Designing a minibinder against a pyridoxamine 5'-phosphate oxidase family protein

A tryptophan in a surface loop was the most distinctive residue of this site on a pyridoxamine 5'-phosphate oxidase family protein from Nocardioidaceae. Around it lay a short helix, neighboring loops and strands, and a pair of arginines. The binder was a helical miniprotein of 63 residues. All structures and effects on binding described here were computed, and none has been tested by experiment.

Target sequence: MSELAVMTEEKCLSLLQGSEVGRVALCMPEGPQIFPVNFTVVDDAVIFRTTPYSVLGTHAWQTRLAMEVDHIDYERSAGWSVVISGPGTRVDAGPMLDDIVHRWNPQPWAAGTRPLYVRLRWDRISGRRIGDWTEDNELPVQRGS

Starting binder sequence: SKEEILRELRSIKFAFADAFGEFYKELSESGEASEEEREEIYNEFYDFKVALNAFINAFAASN

The two are predicted to dock like this:
Amino acid sequence: MSELAVMTEEKCLSLLQGSEVGRVALCMPEGPQIFPVNFTVVDDAVIFRTTPYSVLGTHAWQTRLAMEVDHIDYERSAGWSVVISGPGTRVDAGPMLDDIVHRWNPQPWAAGTRPLYVRLRWDRISGRRIGDWTEDNELPVQRGS
Amino acid sequence: SKEEILRELRSIKFAFADAFGEFYKELSESGEASEEEREEIYNEFYDFKVALNAFINAFAASN
């Protein structure tokens, strides 16, 4: 029987900071919808991009979002999952947006339709691990370098 | 009832965002508006959405 263990918030944050891909969930009248996003962590929030006319781009504002991030080693039946939740807001023009664009996306976003940057400042963070996942193990997934 | 009004207001909020998304996509694809004009339109939508949420929350908290 695989052991499922609740992780501390500190461990959850550490794993979140080491990740680049997550799944954002949004509650719609028709039921929940899930969107894969690339993200970065800034302080107590995650930042991700979307387009102005997407479901996220029109529905994320002042609405509770959740994001799940995981890593699973299927050969070892081990891994972890972290979930955060909180409201979505737009990252406004200013120093924060400039820094994000320079660090995360060094080229300006494509002409025509400017991307929106969504900030999910979490007020809940939790996570669980499965199997013998330890800090001594290297993550099987490399950064996209 | 208050509960019925809240349900209707939330439905209107979702329908408005859906309609705006379709409108903005069509506007962007048509070439009828400059990038600056589209940004202004999106900013008006964003401001309205924030205000609508605030109104709904205040109404829900009232007696």

In the starting model, the binder's first helix ran past target residues M28, P29, T58, H59, P52 and Y53. Its second helix faced the target's tryptophan, W61, along with Q62, R90 and R114. Each design was made from, and compared with, the best sequence up to that point, called the parent sequence.

The first design combined F14W in the first helix with R38E in the second. F14 had rested against target M28 and P29, while R38 had only grazed target G112 and T113. The design ranked worse, and neither change was kept. W14 reached target C27 and H59 in addition to the old partners, whereas E38 made no lasting contact. The larger ring may have fitted poorly or the charge reversal may have been costly, but the effects could not be separated.

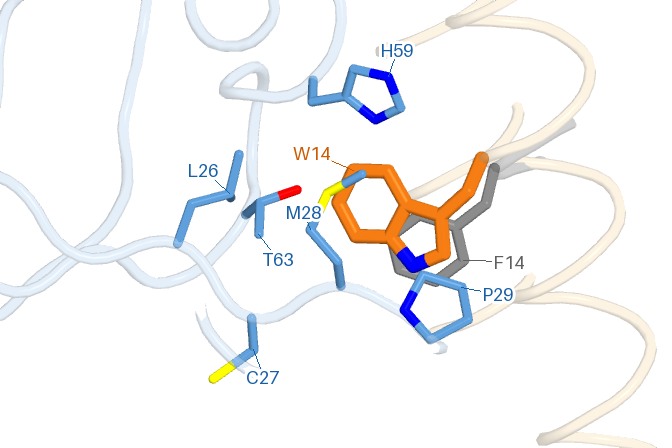
Binder change F14W near target C27, M28, P29 and H59, with the old side chain in gray, the new one in orange and target residues in blue. Only one of the repeated predictions is pictured each time, with dashes for its possible hydrogen bonds; some don't hold up in repeat predictions, and the text doesn't count them.

N43D and Y46Q were made together in the second helix, where N43 had hydrogen-bonded to target R90 and Y46 had lain against target W61 and R90. Computed binding went down sharply, and the parent sequence stayed. The variant could not be placed on the target with confidence, so its contacts were unknown. One possible cause was the loss of the tyrosine ring, a flat surface well suited to both tryptophan and arginine.

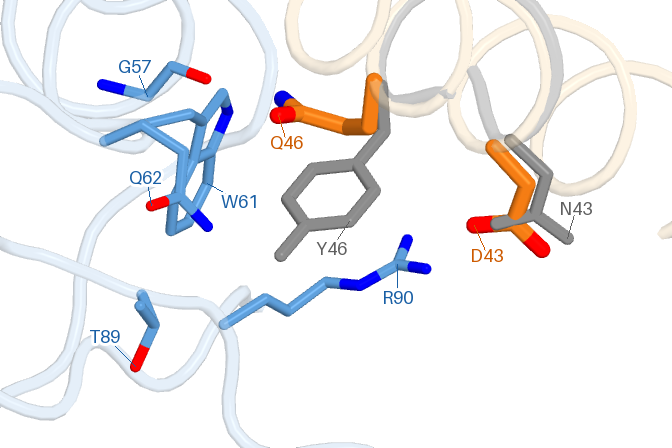
N43D and Y46Q laid onto the earlier design's pose, near target W61, Q62 and R90.

S28L replaced a first-helix serine that had only brushed target T113. This design was predicted to bind more tightly and became the parent sequence. L28 settled against target Y53 and T113, and binder Y24 gained a hydrogen bond to T113, although binder K49 lost its contact with target W61. Leucine probably filled space between the target's loops that serine was too small and polar to occupy well.

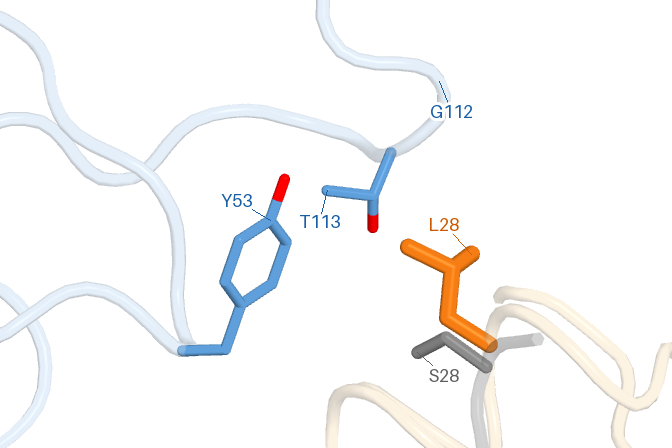
S28L beside target Y53, G112 and T113.

In the second helix, F45N put a small amide in place of a ring that had covered target T58. The design ranked far worse and was dropped. N45 had no stable contact with the target, and a new hydrogen bond from binder K49 to the backbone of target T58 did not make up the difference. The phenylalanine likely supplied buried nonpolar surface, and it may also have supported the binder's own fold.

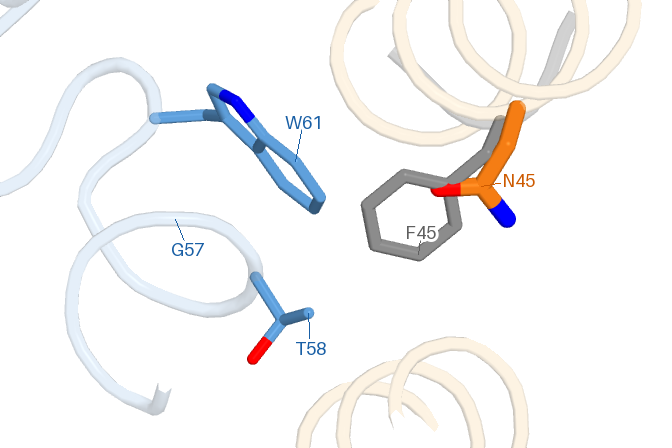
F45N with target G57, T58 and W61.

D18S shortened a first-helix residue that had formed a hydrogen bond with target H59. The change was predicted to be neutral, and D18 was retained. Serine bonded to the same histidine, which suggested that a polar partner was sufficient here and that the negative charge added little.

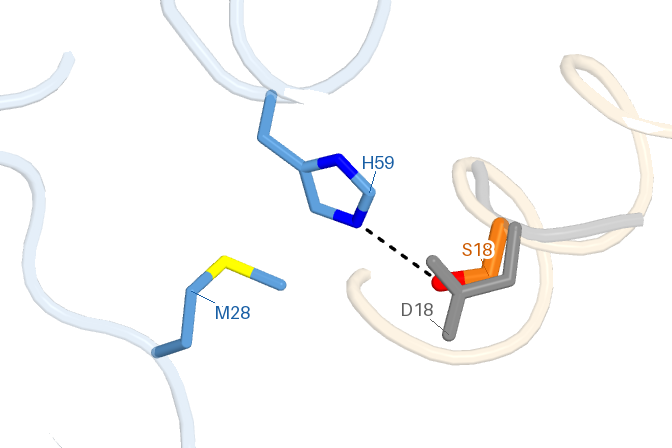
D18S near target M28 and H59.

The next design paired A17P with N43D. A17, in the first helix, had sat against target T58 and H59, and N43 had hydrogen-bonded to target R90. The pair was predicted to be deleterious and was not carried forward. P17 kept the alanine's partners and D43 formed a salt bridge with R90, but binder F14 lost contact with target H59, and binder E35 lost its salt bridge to target R114. Proline lacks the backbone hydrogen that a helix needs, so distortion of the first helix was a plausible cause, though it was not tested alone.

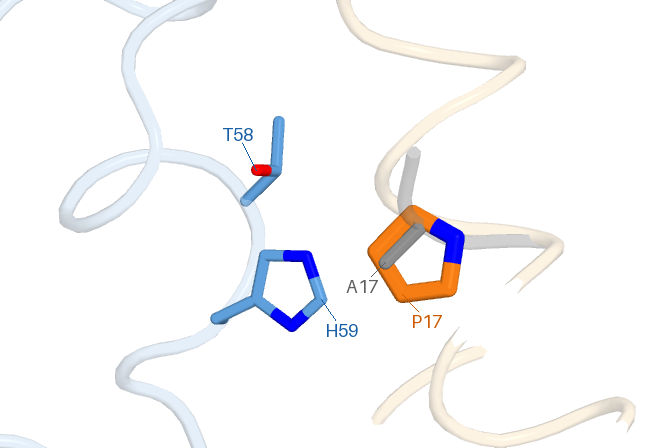
A17P beside target T58 and H59.

L28V and Y42F altered one residue in each helix. L28 had touched target Y53 and T113. Y42 had nestled among target P52, W61 and L116, with hydrogen bonds to W61 and the backbone of target G57. The design was predicted to bind much more weakly, leaving the parent sequence in place. V28 reached Y53 but not T113, and F42 kept the ring contacts without the hydrogen bonds. Binder N53 traded its bond to the W61 backbone for contact with target Q62, and binder K49 bonded to the backbone of target T58. Removing the hydroxyl may have left polar groups on the target unpaired, but the shorter valine could have shared the blame.

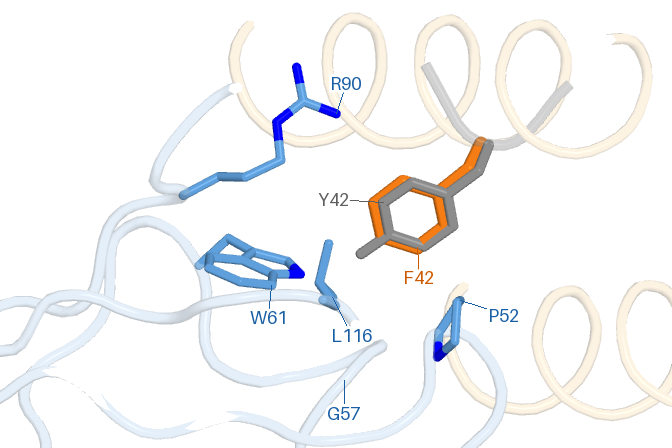
Y42F among target P52, G57, W61 and L116.

Y42E and F45L were then combined, replacing the tyrosine that had bonded to target G57 and W61 and the phenylalanine that had rested on target T58. Computed binding fell steeply, and both changes were discarded. No reliable arrangement of the complex emerged. A charged glutamate would be expected to suit the largely nonpolar surroundings of position 42 poorly, and leucine offers less surface than phenylalanine, but the share of each was unknown.

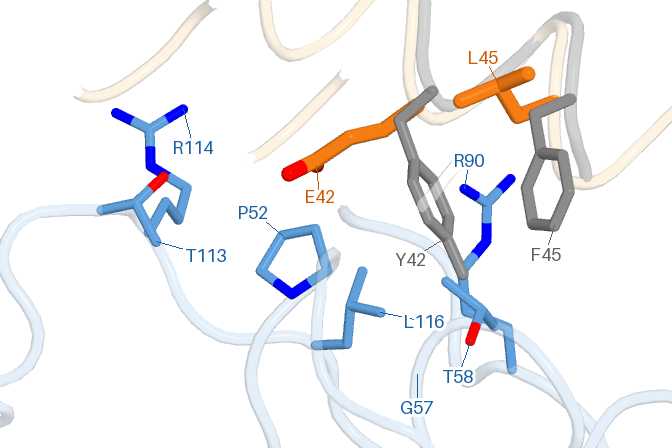
Y42E and F45L laid onto the earlier design's pose, near target P52, G57, T58 and L116.

E39D trimmed a second-helix glutamate that had lain along target R114 and formed a salt bridge with it. The design ranked about level with the parent sequence, which kept E39. Aspartate preserved the salt bridge without the side-chain packing, so charge appeared to matter more than length.

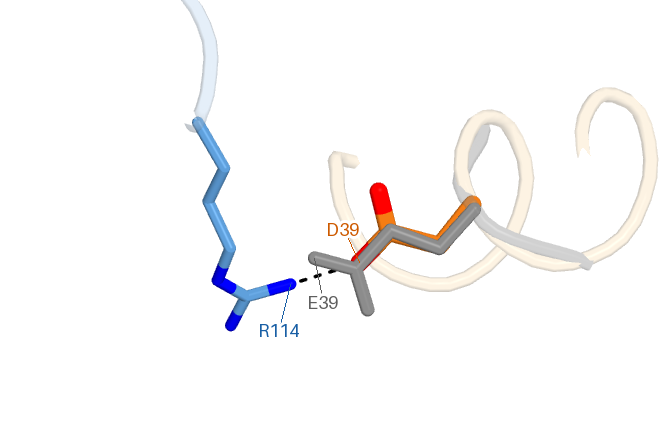
E39D with target R114.

N43D was next joined by K49S, also in the second helix. N43 had hydrogen-bonded to target R90, and K49 had made only glancing contact with target T58. Together the changes were predicted to be beneficial, and both entered the parent sequence alongside L28. D43 formed a salt bridge with R90, while S49 tucked against target W61. The charge pairing may have helped, as may the removal of a long, positive side chain near the tryptophan. Neither change was made alone, so the credit belonged to the pair.

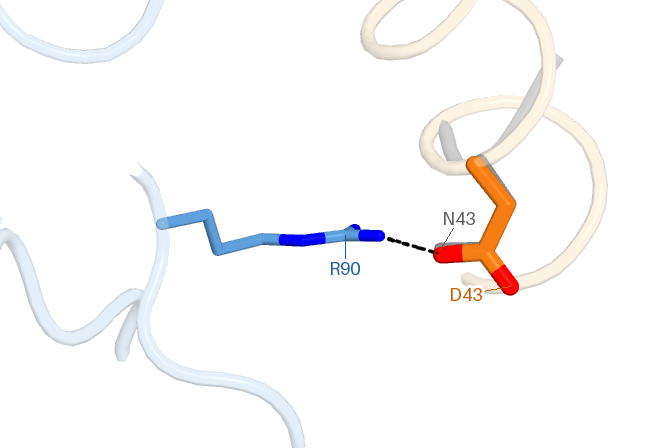
N43D with target R90.

L28P exchanged the first-helix leucine lying against target Y53 and T113 for proline. The design was predicted to bind more weakly, and leucine stayed. P28 had no persistent contact with the target. Binder Y24 also lost its contact with Y53 and its hydrogen bond to T113, and the salt bridge from binder E35 to target R114 disappeared. These wider losses suggested that proline had disturbed the local backbone as well as removing a useful side chain.

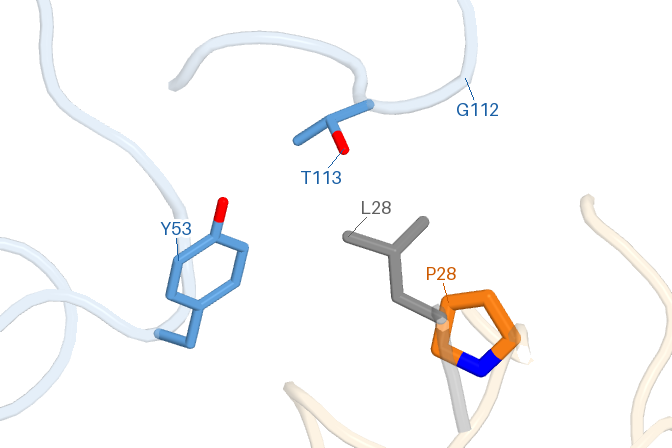
L28P beside target Y53, G112 and T113.

A17N introduced an amide where the binder's alanine had met target T58 and H59. Computed binding was essentially unchanged, and the change was not adopted. N17 kept those contacts and added a hydrogen bond to the T58 backbone. That bond may only have repaid the cost of taking the amide out of water.

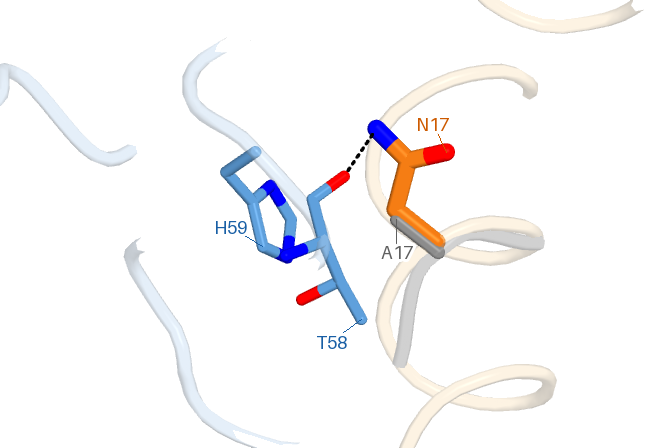
A17N beside target T58 and H59.

Y46Q was then made by itself. In the parent sequence, Y46 had lain against target W61 and R90 and hydrogen-bonded to the R90 backbone. The design ranked worse and was set aside. Q46 still touched both residues but lacked the backbone bond. Binder V50 lost contact with target Q62 and binder N53 lost its bond to the W61 backbone, while binder K13 and N53 came against Q62 and binder Y42 against R90. Glutamine apparently could not replace the tyrosine's ring and reach, which may also partly explain the earlier result for N43D with Y46Q.

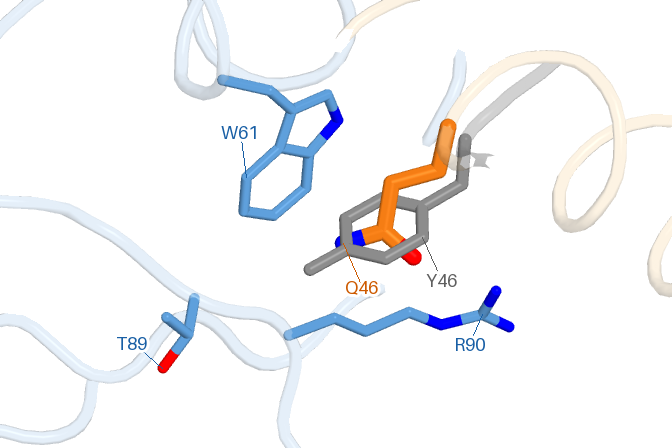
Y46Q near target W61, T89 and R90.

Farther along the second helix, A54L enlarged an alanine that had made no regular contact with the target. Computed binding went up, and L54 joined the parent sequence. The leucine leaned on target Q62, as did the neighboring binder residue N53. The longer side chain probably extended the interface by covering the nonpolar stem of the glutamine, which alanine could not reach.

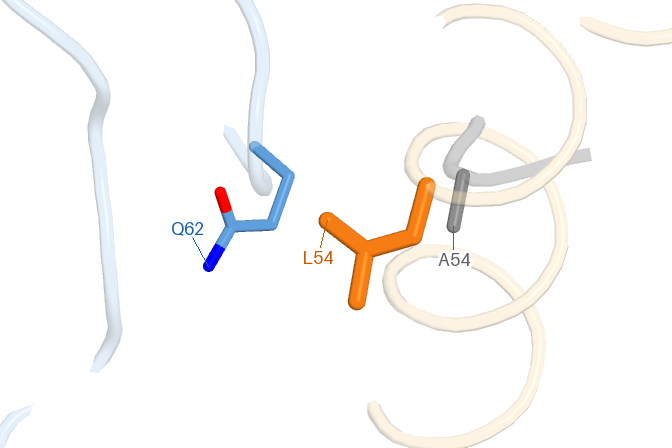
A54L with target Q62.

A17L placed a larger nonpolar group at the binder position that had touched target T58 and H59. It was predicted to be neutral, so alanine remained. L17 contacted only H59, and binder S49 lost contact with target W61. As with asparagine, the position seemed to accept a larger side chain without profiting from it.

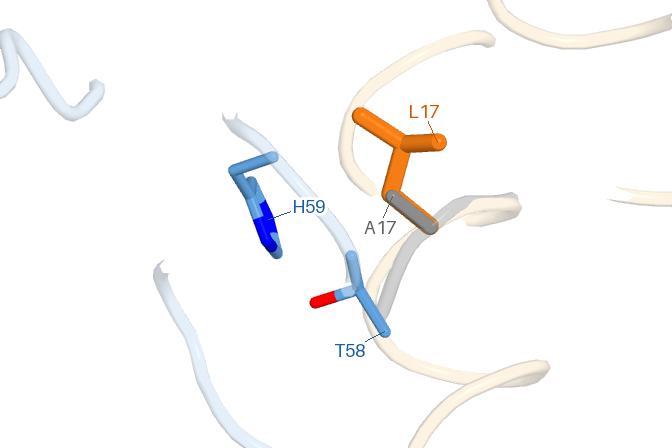
A17L beside target T58 and H59.

F45Q and Y46W changed adjacent rings on the second helix. F45 had covered target T58, and Y46 had touched target W61 and R90 while bonding to the R90 backbone. The combination was predicted to be strongly deleterious and was rejected. Q45 made no sustained contact, and W46 spread over target W61, T89 and R90 without the backbone bond. Binder Y42 lost both its packing and its hydrogen bond with W61, and binder N53 parted from target Q62. A polar residue at position 45 was a likely cause, given F45N, although the bulky tryptophan may also have unsettled its neighbors.

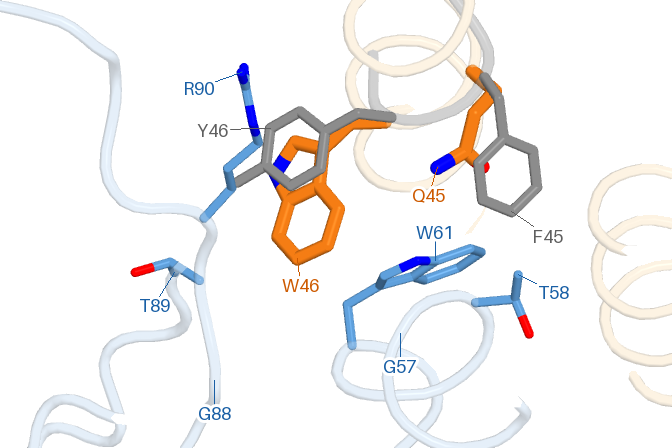
F45Q and Y46W near target T58, W61, T89 and R90.

K13M replaced a first-helix lysine that had no consistent contact with the target. The design ranked far worse, and K13 was kept. The model gave no trustworthy placement of the binder, and the contacts did not explain the result.

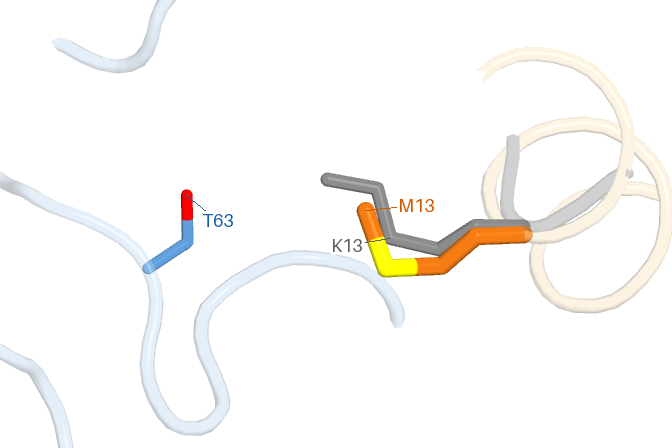
K13M laid onto the earlier design's pose, near target T63.

The best design overall was the one produced by A54L, which carried S28L, N43D, K49S and A54L. It ranked far better than the starting sequence, and its interface was predicted with confidence.

Final binder sequence: SKEEILRELRSIKFAFADAFGEFYKELLESGEASEEEREEIYDEFYDFSVALNLFINAFAASN

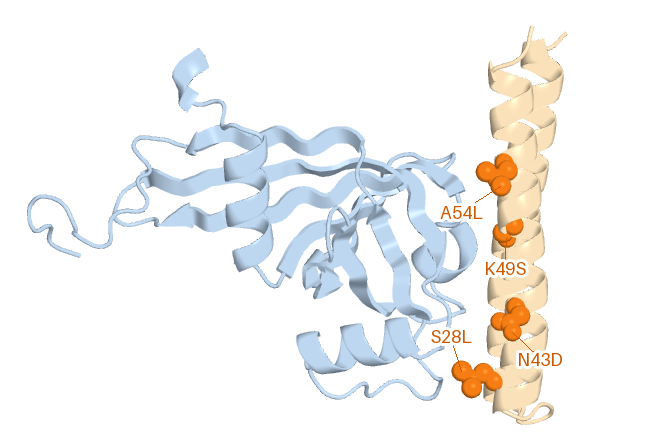
The whole final complex, with the target in pale blue, the binder in pale orange and the side chains changed by S28L, N43D, K49S and A54L as orange spheres.

The predictions favored a binder built around an aromatic cluster on its second helix. Binder Y42 sat among target P52, W61 and L116 and hydrogen-bonded to target G57 and W61, binder F45 covered target T58, and binder Y46 lay against target W61 and R90. Leucines were favored on either side of this center, at binder position 28 against target Y53 and T113 and at position 54 against target Q62. Acidic side chains met the target's arginines, with binder E35 and either acid at position 39 facing R114, and binder D43 facing R90. That aspartate was favored in combination with a small serine at binder position 49.

On the binder's first helix, F14 against target M28 and P29 and Y24 against target P52 and Y53 remained part of the modelled interface. There was more freedom opposite target H59, where binder position 17 accepted alanine, asparagine or leucine and position 18 accepted aspartate or serine. The predictions disfavored designs that put polar residues in place of the central rings, removed the hydroxyl of binder Y42 while shortening L28, or placed proline in the first helix. They also went against F14W with R38E, and against K13M, so a binder residue with little target contact could not be assumed free to change.